The starting design is a 66-residue minibinder against nucleoside 2-deoxyribosyltransferase from Colletotrichum. All structures here are modeled, so every effect on binding is a prediction, not a measurement.

Target: MQDVSSSQSRVILPLSKPSATEPAGKSVFLAGTTSKKDWRKDLIESIAHLPITIFNPFRPDWDSTWREDISDTRFKEQVEWELEMQERTDIVVVYFEAGTEAHISLLELGLCARSGKAIVACPEGYKKRGNVQVVCARFGIPLLESYEDLRDELIRTLGN

Starting design: ESFDAFLARGPTMEDLQAFLRRQLRRGESAEELDRMFERYAAANGMTLPFAVEQQMERNRRILGLR

Modelled complex:
């Protein structure tokens, strides 16, 4: 469609990094479940009109030749980029999807829980929902029950 | 219980929200509740200004304040 004169979101993929001195609006890292429905695409589309920076960890060249081991340089670089960008962003979105394992998303939640910048959705049907609930209560993290509520809360937070 | 003694116990954010609700019921001003949260945030390593502001707003919503 037309993407005209108005300010637009900027989507950053691995391994690109914005300059530390770059003036910018708020930034968001999209952590969370990898699933068949591309929730990140839908979320990015719904906030595309805002003057924000969005870090999307999606790696289009990921395939079955990658070893998930520190000895694989591609894997190590990906994880290091994810950690660095999560540290630099204003908001870390963590979406859990029912029927997924989301082991890395649990780790990422733990790493950012004390910062105050996490926004979490964890619907009924996610196996470790109870652990997510307790962590979010302990650290005052907004915990939503659906993707749609997560989207709405993110938009509210970005509009402040 | 004094706020200093409260902080010394290592409270969670959930504990803080309950403490603030008790102070609000006893007539404490919203401004003082914000100052208590700011001290809590500093004591717990929450130092990013945007994150602190957002949590303060969330706490106000939980307490029924603006």

The binder sits on the target in two places. T12 and the start of helix 2 meet target residues A137 to G140. Helix 4 and the loop before it reach from target K26, D90, I91 and K117 across to P142 and the C-terminal end. Each mutant is made from and compared with the reference, the best design so far, and its substitutions are dropped unless stated otherwise.

## Q55E and R61H

In helix 4, Q55 hydrogen-bonds to the backbone of target G140, while R61 forms a salt bridge with target E153, close to R156. The bottom line on this pair is much poorer predicted binding. The mutant has no reliable placement. Glutamate lacks the amide donor and histidine is mostly uncharged, so either could be responsible.

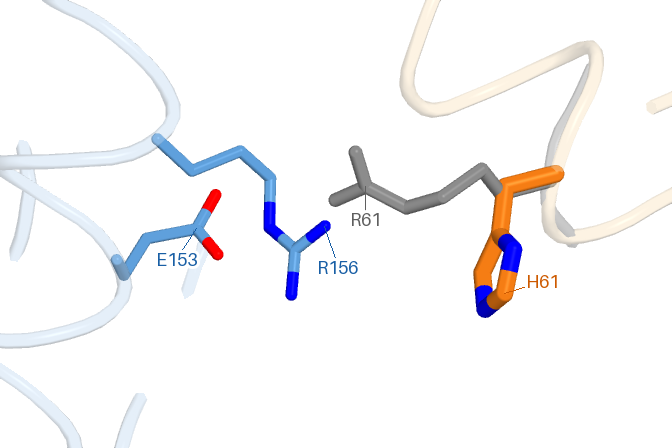
R61H overlaid on the reference pose near target E153 and R156, with the old side chain gray, the new one orange and target residues blue. Only one of the repeated predictions is pictured each time, with dashes for its possible hydrogen bonds; the text counts only contacts that most of the models share.

## M46W

Loop residue M46 only grazes target R114, S115 and G116. From what the model says, M46W likely diminishes binding. Its position on the target becomes uncertain, perhaps because a rigid indole fits here less easily than flexible methionine.

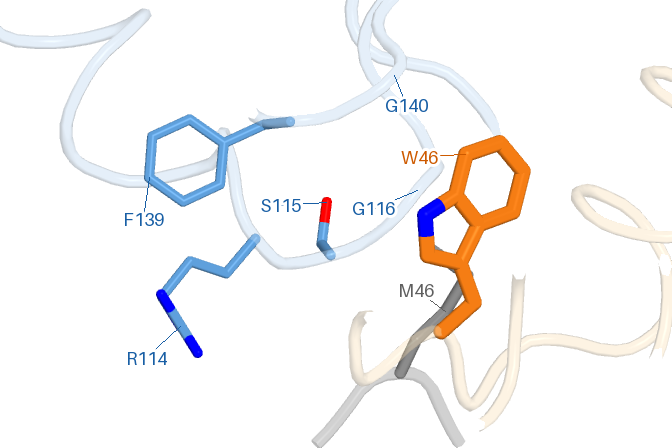
M46W with target R114, S115, G116, F139 and G140.

## E14R

E14, in helix 2, rests against target A137. The E14R mutant is predicted to be affinity-lowering. No dependable pose emerges. Reversing the charge near target R138 may be unfavorable in this background.

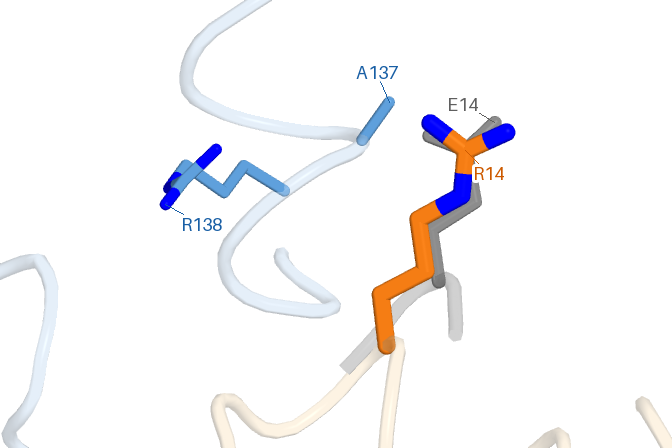
E14R with target A137 and R138.

## Q54V and Q55M

In helix 4, Q54 touches target T157 and hydrogen-bonds to N160, and Q55 bonds to the target's G140 backbone. Modeling suggests that, with both substitutions, the binder loses much of its affinity. The arrangement is unresolved. Neither new side chain can replace the amide hydrogen bonds, a plausible shared cause.

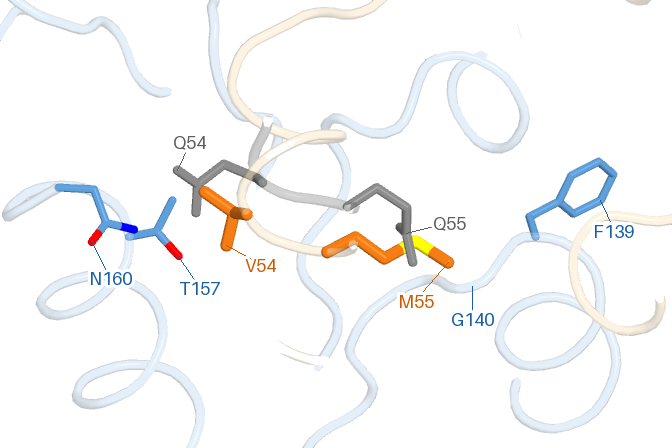
Q54V and Q55M overlaid on the reference pose near target F139, G140, T157 and N160.

## M13R

M13, in helix 2, lies against target F139 and G140 and makes a backbone hydrogen bond with R138. Swapped into the reference, M13R is expected to impair binding severely. The model cannot settle on a complex. A charged group probably suits this nonpolar contact poorly.

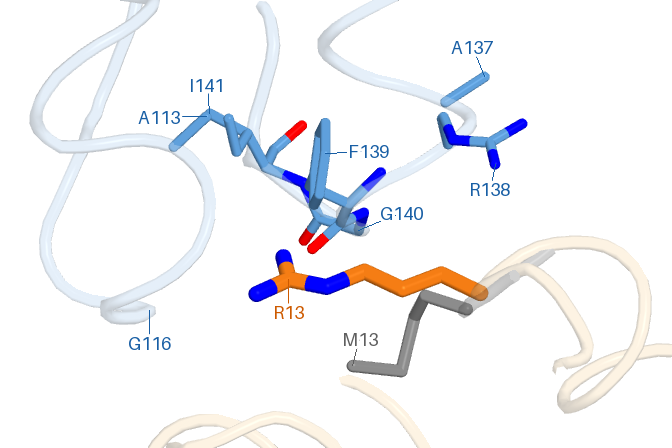
M13R overlaid on the reference pose near target A137 to I141.

## M13Y

Tyrosine now replaces the same methionine beside target F139 and G140. The bottom line on M13Y is far poorer predicted binding. Placement is again doubtful. With arginine also disfavored, the site may need methionine's slim shape as well as its hydrophobicity.

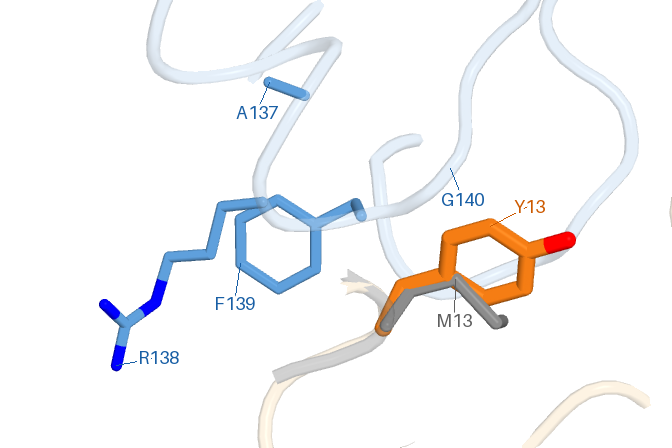
M13Y with target A137 to G140.

## M46T and R58V

M46 brushes target R114 to G116, and R58, in helix 4, leans on target P142. From what the model says, the pair likely diminishes binding greatly. There is no trustworthy pose. Both side chains shorten and may fall short of the target, but their effects cannot be separated.

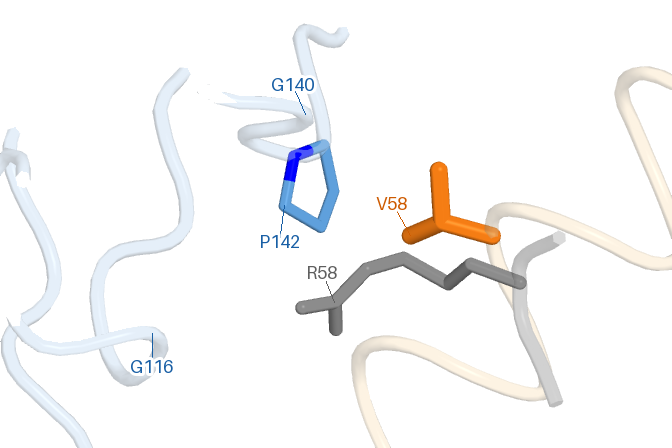
R58V with target G116, G140 and P142.

## E14A

This substitution trims the glutamate that touches target A137 to a methyl group. E14A is predicted to be affinity-lowering. The binder's location is unclear. Since alanine and arginine both cost something here, glutamate itself may help this reference, possibly through attraction to target R138.

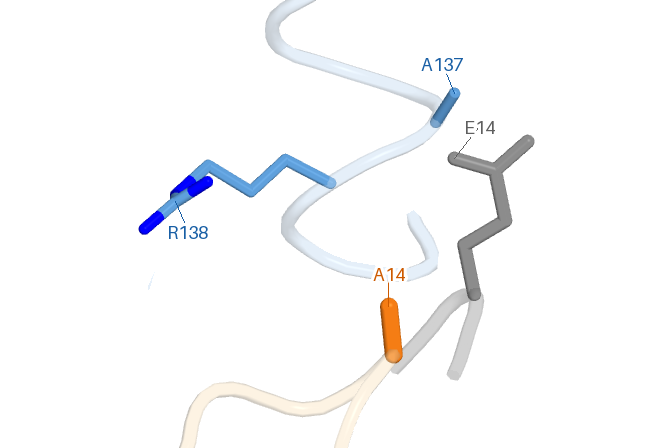
E14A with target A137 and R138.

## R58I

Here R58, the contact with target P142, changes alone. Modeling suggests that, with R58I, the binder suffers a large loss of affinity. No convincing complex forms. Hydrophobicity is apparently not enough, and arginine's long reach may be what serves the proline.

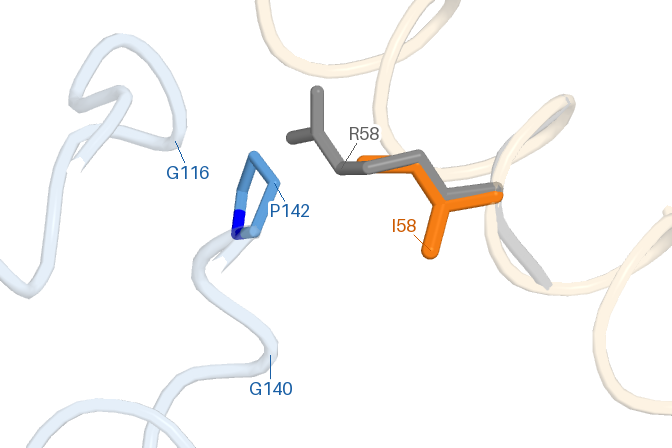
R58I overlaid on the reference pose near target G116, G140 and P142.

## F50M and R58H

F50, in helix 4, nestles among target K26, D90, I91 and T157, while R58 meets target P142. Swapped into the reference, F50M and R58H are expected to impair binding sharply. The pose is indeterminate. Losing the broad phenyl ring, the long arginine or both could explain it.

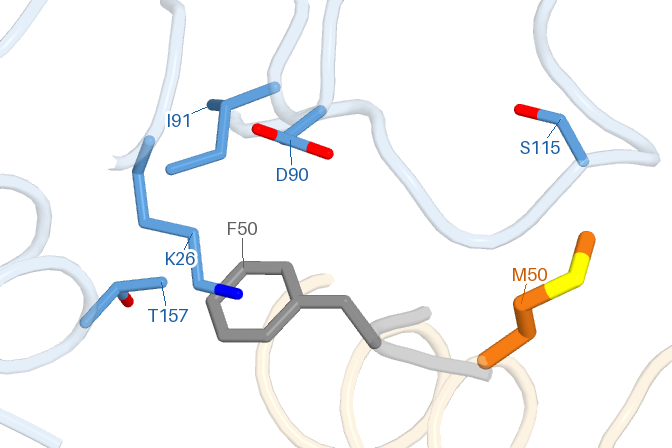
F50M overlaid on the reference pose near target K26, D90, I91, S115 and T157.

## E14S and R58L

E14 contacts target A137, and R58 contacts target P142. The bottom line on this mutant is much poorer predicted binding. It finds no clear position. Both sites have been sensitive to single substitutions, so both may contribute.

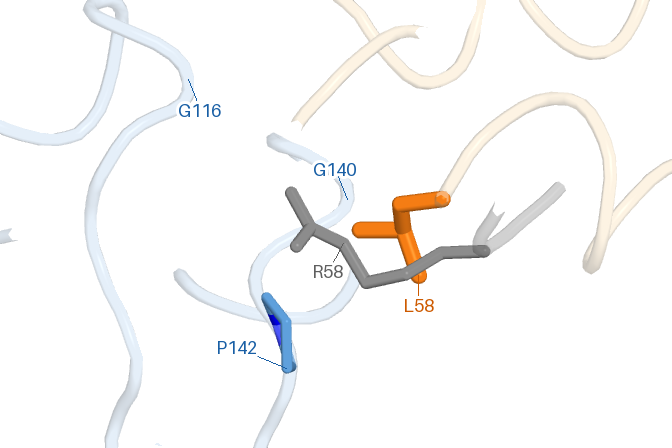
R58L with target G116, G140 and P142.

## T12D and F50R

Loop residue T12 touches target R138, and F50 sits against target K26, D90, I91 and T157. From what the model says, the pair likely weakens binding greatly. The complex is poorly defined. Arginine could be awkward beside the target's isoleucine and lysine, though T12D may share the blame.

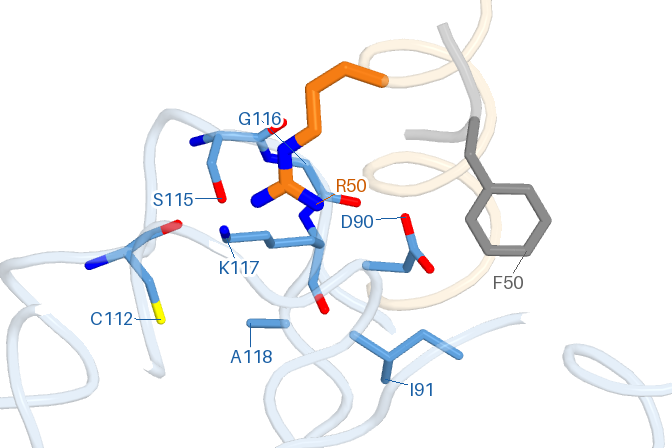
F50R overlaid on the reference pose near target D90, I91 and S115 to A118.

## A51H and Q55T

In helix 4, A51 fits against target G116 and K117, and Q55 bonds to the target's G140 backbone. The mutant is predicted to be strongly affinity-lowering. Its placement is unreliable. Histidine may crowd a close contact, or threonine may be too short to keep the hydrogen bond.

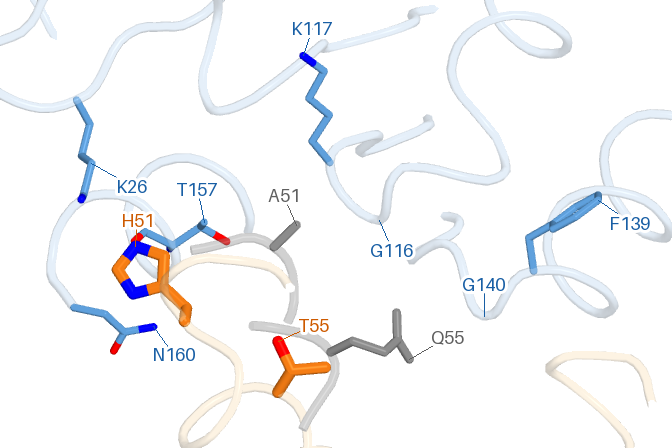
A51H and Q55T overlaid on the reference pose near target G116, K117, F139 and G140.

## L48S

L48, in the loop before helix 4, lies against target K117. Modeling suggests that, with L48S, the binder gains considerable affinity, and this mutant becomes the reference.

S48 hydrogen-bonds to target D90, and a small hydroxyl probably suits this charged patch better than leucine. Elsewhere, the backbone bond to target R138 passes from M13 to E14, whose contact shifts from target A137 to R138. A51 loses touch with target G116.

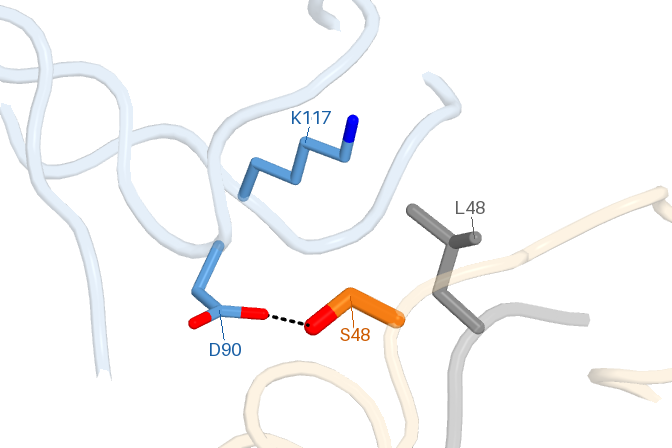
L48S with target D90 and K117.

## M13F and R61Y

M13 still contacts target F139 and G140, while R61 lies near the like-charged target R156. Swapped into the new reference, M13F and R61Y are expected to impair binding severely. No credible pose results. The outcome echoes M13Y and suggests that rings fit position 13 badly, although R61Y may also matter.

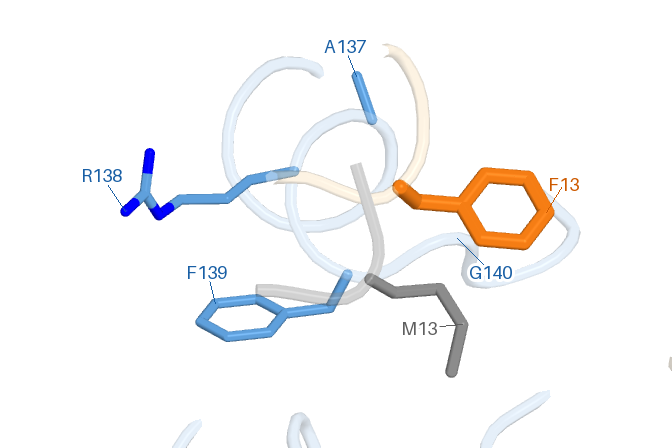
M13F with target A137 to G140.

## A51G

This substitution removes the methyl group that meets target K117. The bottom line on A51G is far poorer predicted binding.

G51 only skims target S115 to K117. S48 picks up contact with K117, but M46 leaves target S115, and M13 and E14 revert to their starting contacts. The methyl probably helps seat helix 4, and glycine may also loosen that helix.

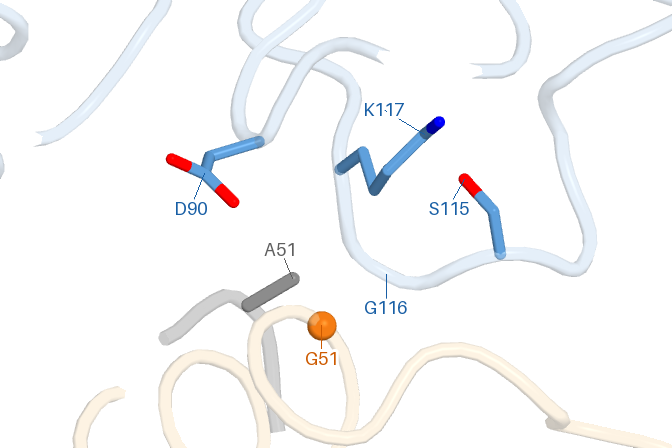
A51G with target D90 and S115 to K117.

## A51E

Glutamate now replaces the alanine against target K117. From what the model says, A51E likely diminishes binding greatly. The binder has no settled position, despite the chance of pairing with lysine. Taken with the glycine and histidine mutants, this suggests room for a methyl and little more.

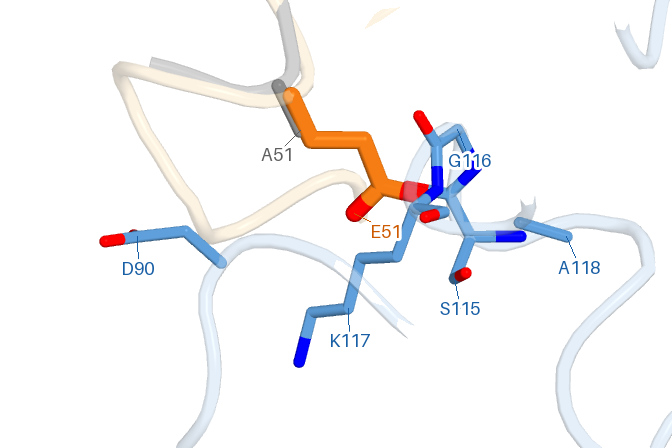
A51E overlaid on the reference pose near target D90 and S115 to A118.

## G10Y and E14R

Loop residue G10 has no consistent target contact, while E14 touches target R138 and bonds to it backbone to backbone. The mutant is predicted to be affinity-enhancing and becomes the reference, retaining S48.

Y10 rests on target R114, and the backbones of Y10 and P11 both hydrogen-bond to that arginine. T12 gains a bond to the target's R138 backbone and a contact with F139, while Q55 loses its bond to target G140. R14 keeps the backbone bond and contact with R138 despite their like charges. E14R alone was unfavorable in the starting design, so the new loop contacts may drive the gain, but neither substitution is isolated in this background.

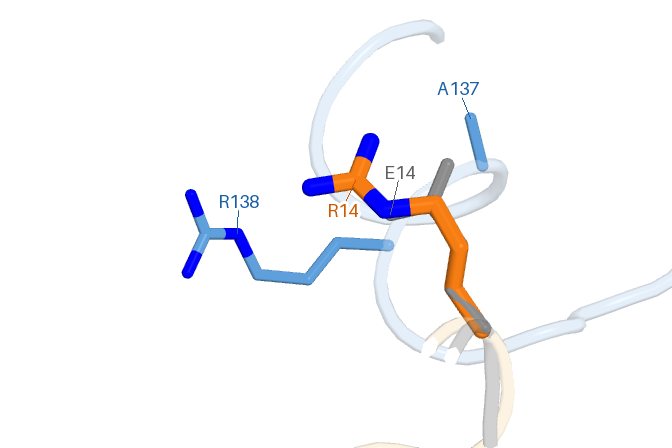
E14R with target A137 and R138.

## Q17R

Q17, in helix 2, makes no lasting contact with the target. Modeling suggests that, with Q17R, the binder gains affinity, and the substitution is kept. R17 just reaches target G140, and M46 gains contact with target G116. These small changes do not clearly explain the gain.

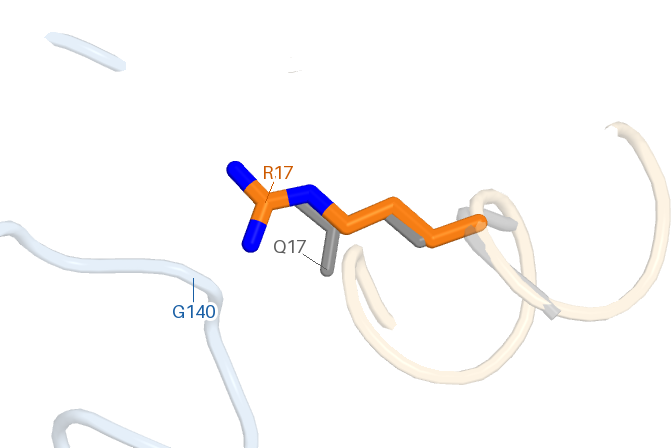
Q17R with target G140.

## The final design and what the target wants

The best design overall carries G10Y, E14R, Q17R and L48S. It has a confidently modeled interface and far better predicted binding than the start.

Final design: ESFDAFLARYPTMRDLRAFLRRQLRRGESAEELDRMFERYAAANGMTSPFAVEQQMERNRRILGLR

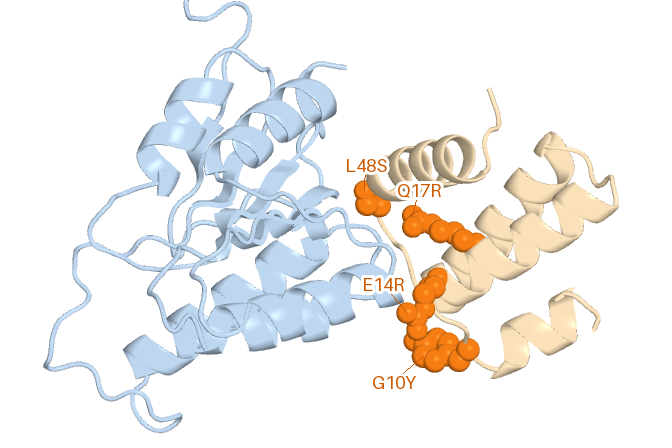
The final complex, with the target pale blue, the binder pale orange and side chains that differ from the start as orange spheres.

The predictions favor a binder that holds two patches. In the first, binder residues 10 to 14 hydrogen-bond to target R114 and R138, largely through backbone atoms, and N44 adds a bond to R114. Position 13 favors slim, nonpolar methionine against target F139 and G140 over arginine or an aromatic ring. Y10 and R14 are supported only as a pair, and arginine is preferred to glutamine at 17.

In the second patch, the predictions favor a small hydrogen-bond donor at 48 for target D90, alanine at 51 against K117, flexible methionine at 46 over S115 and G116, and a long arginine at 58 on P142. F50 and Q54, both touching target T157, are worth keeping, though neither is tested alone. Avoid glycine or larger side chains at 51, tryptophan at 46, shorter replacements at 58, and leucine in place of the serine that meets target D90.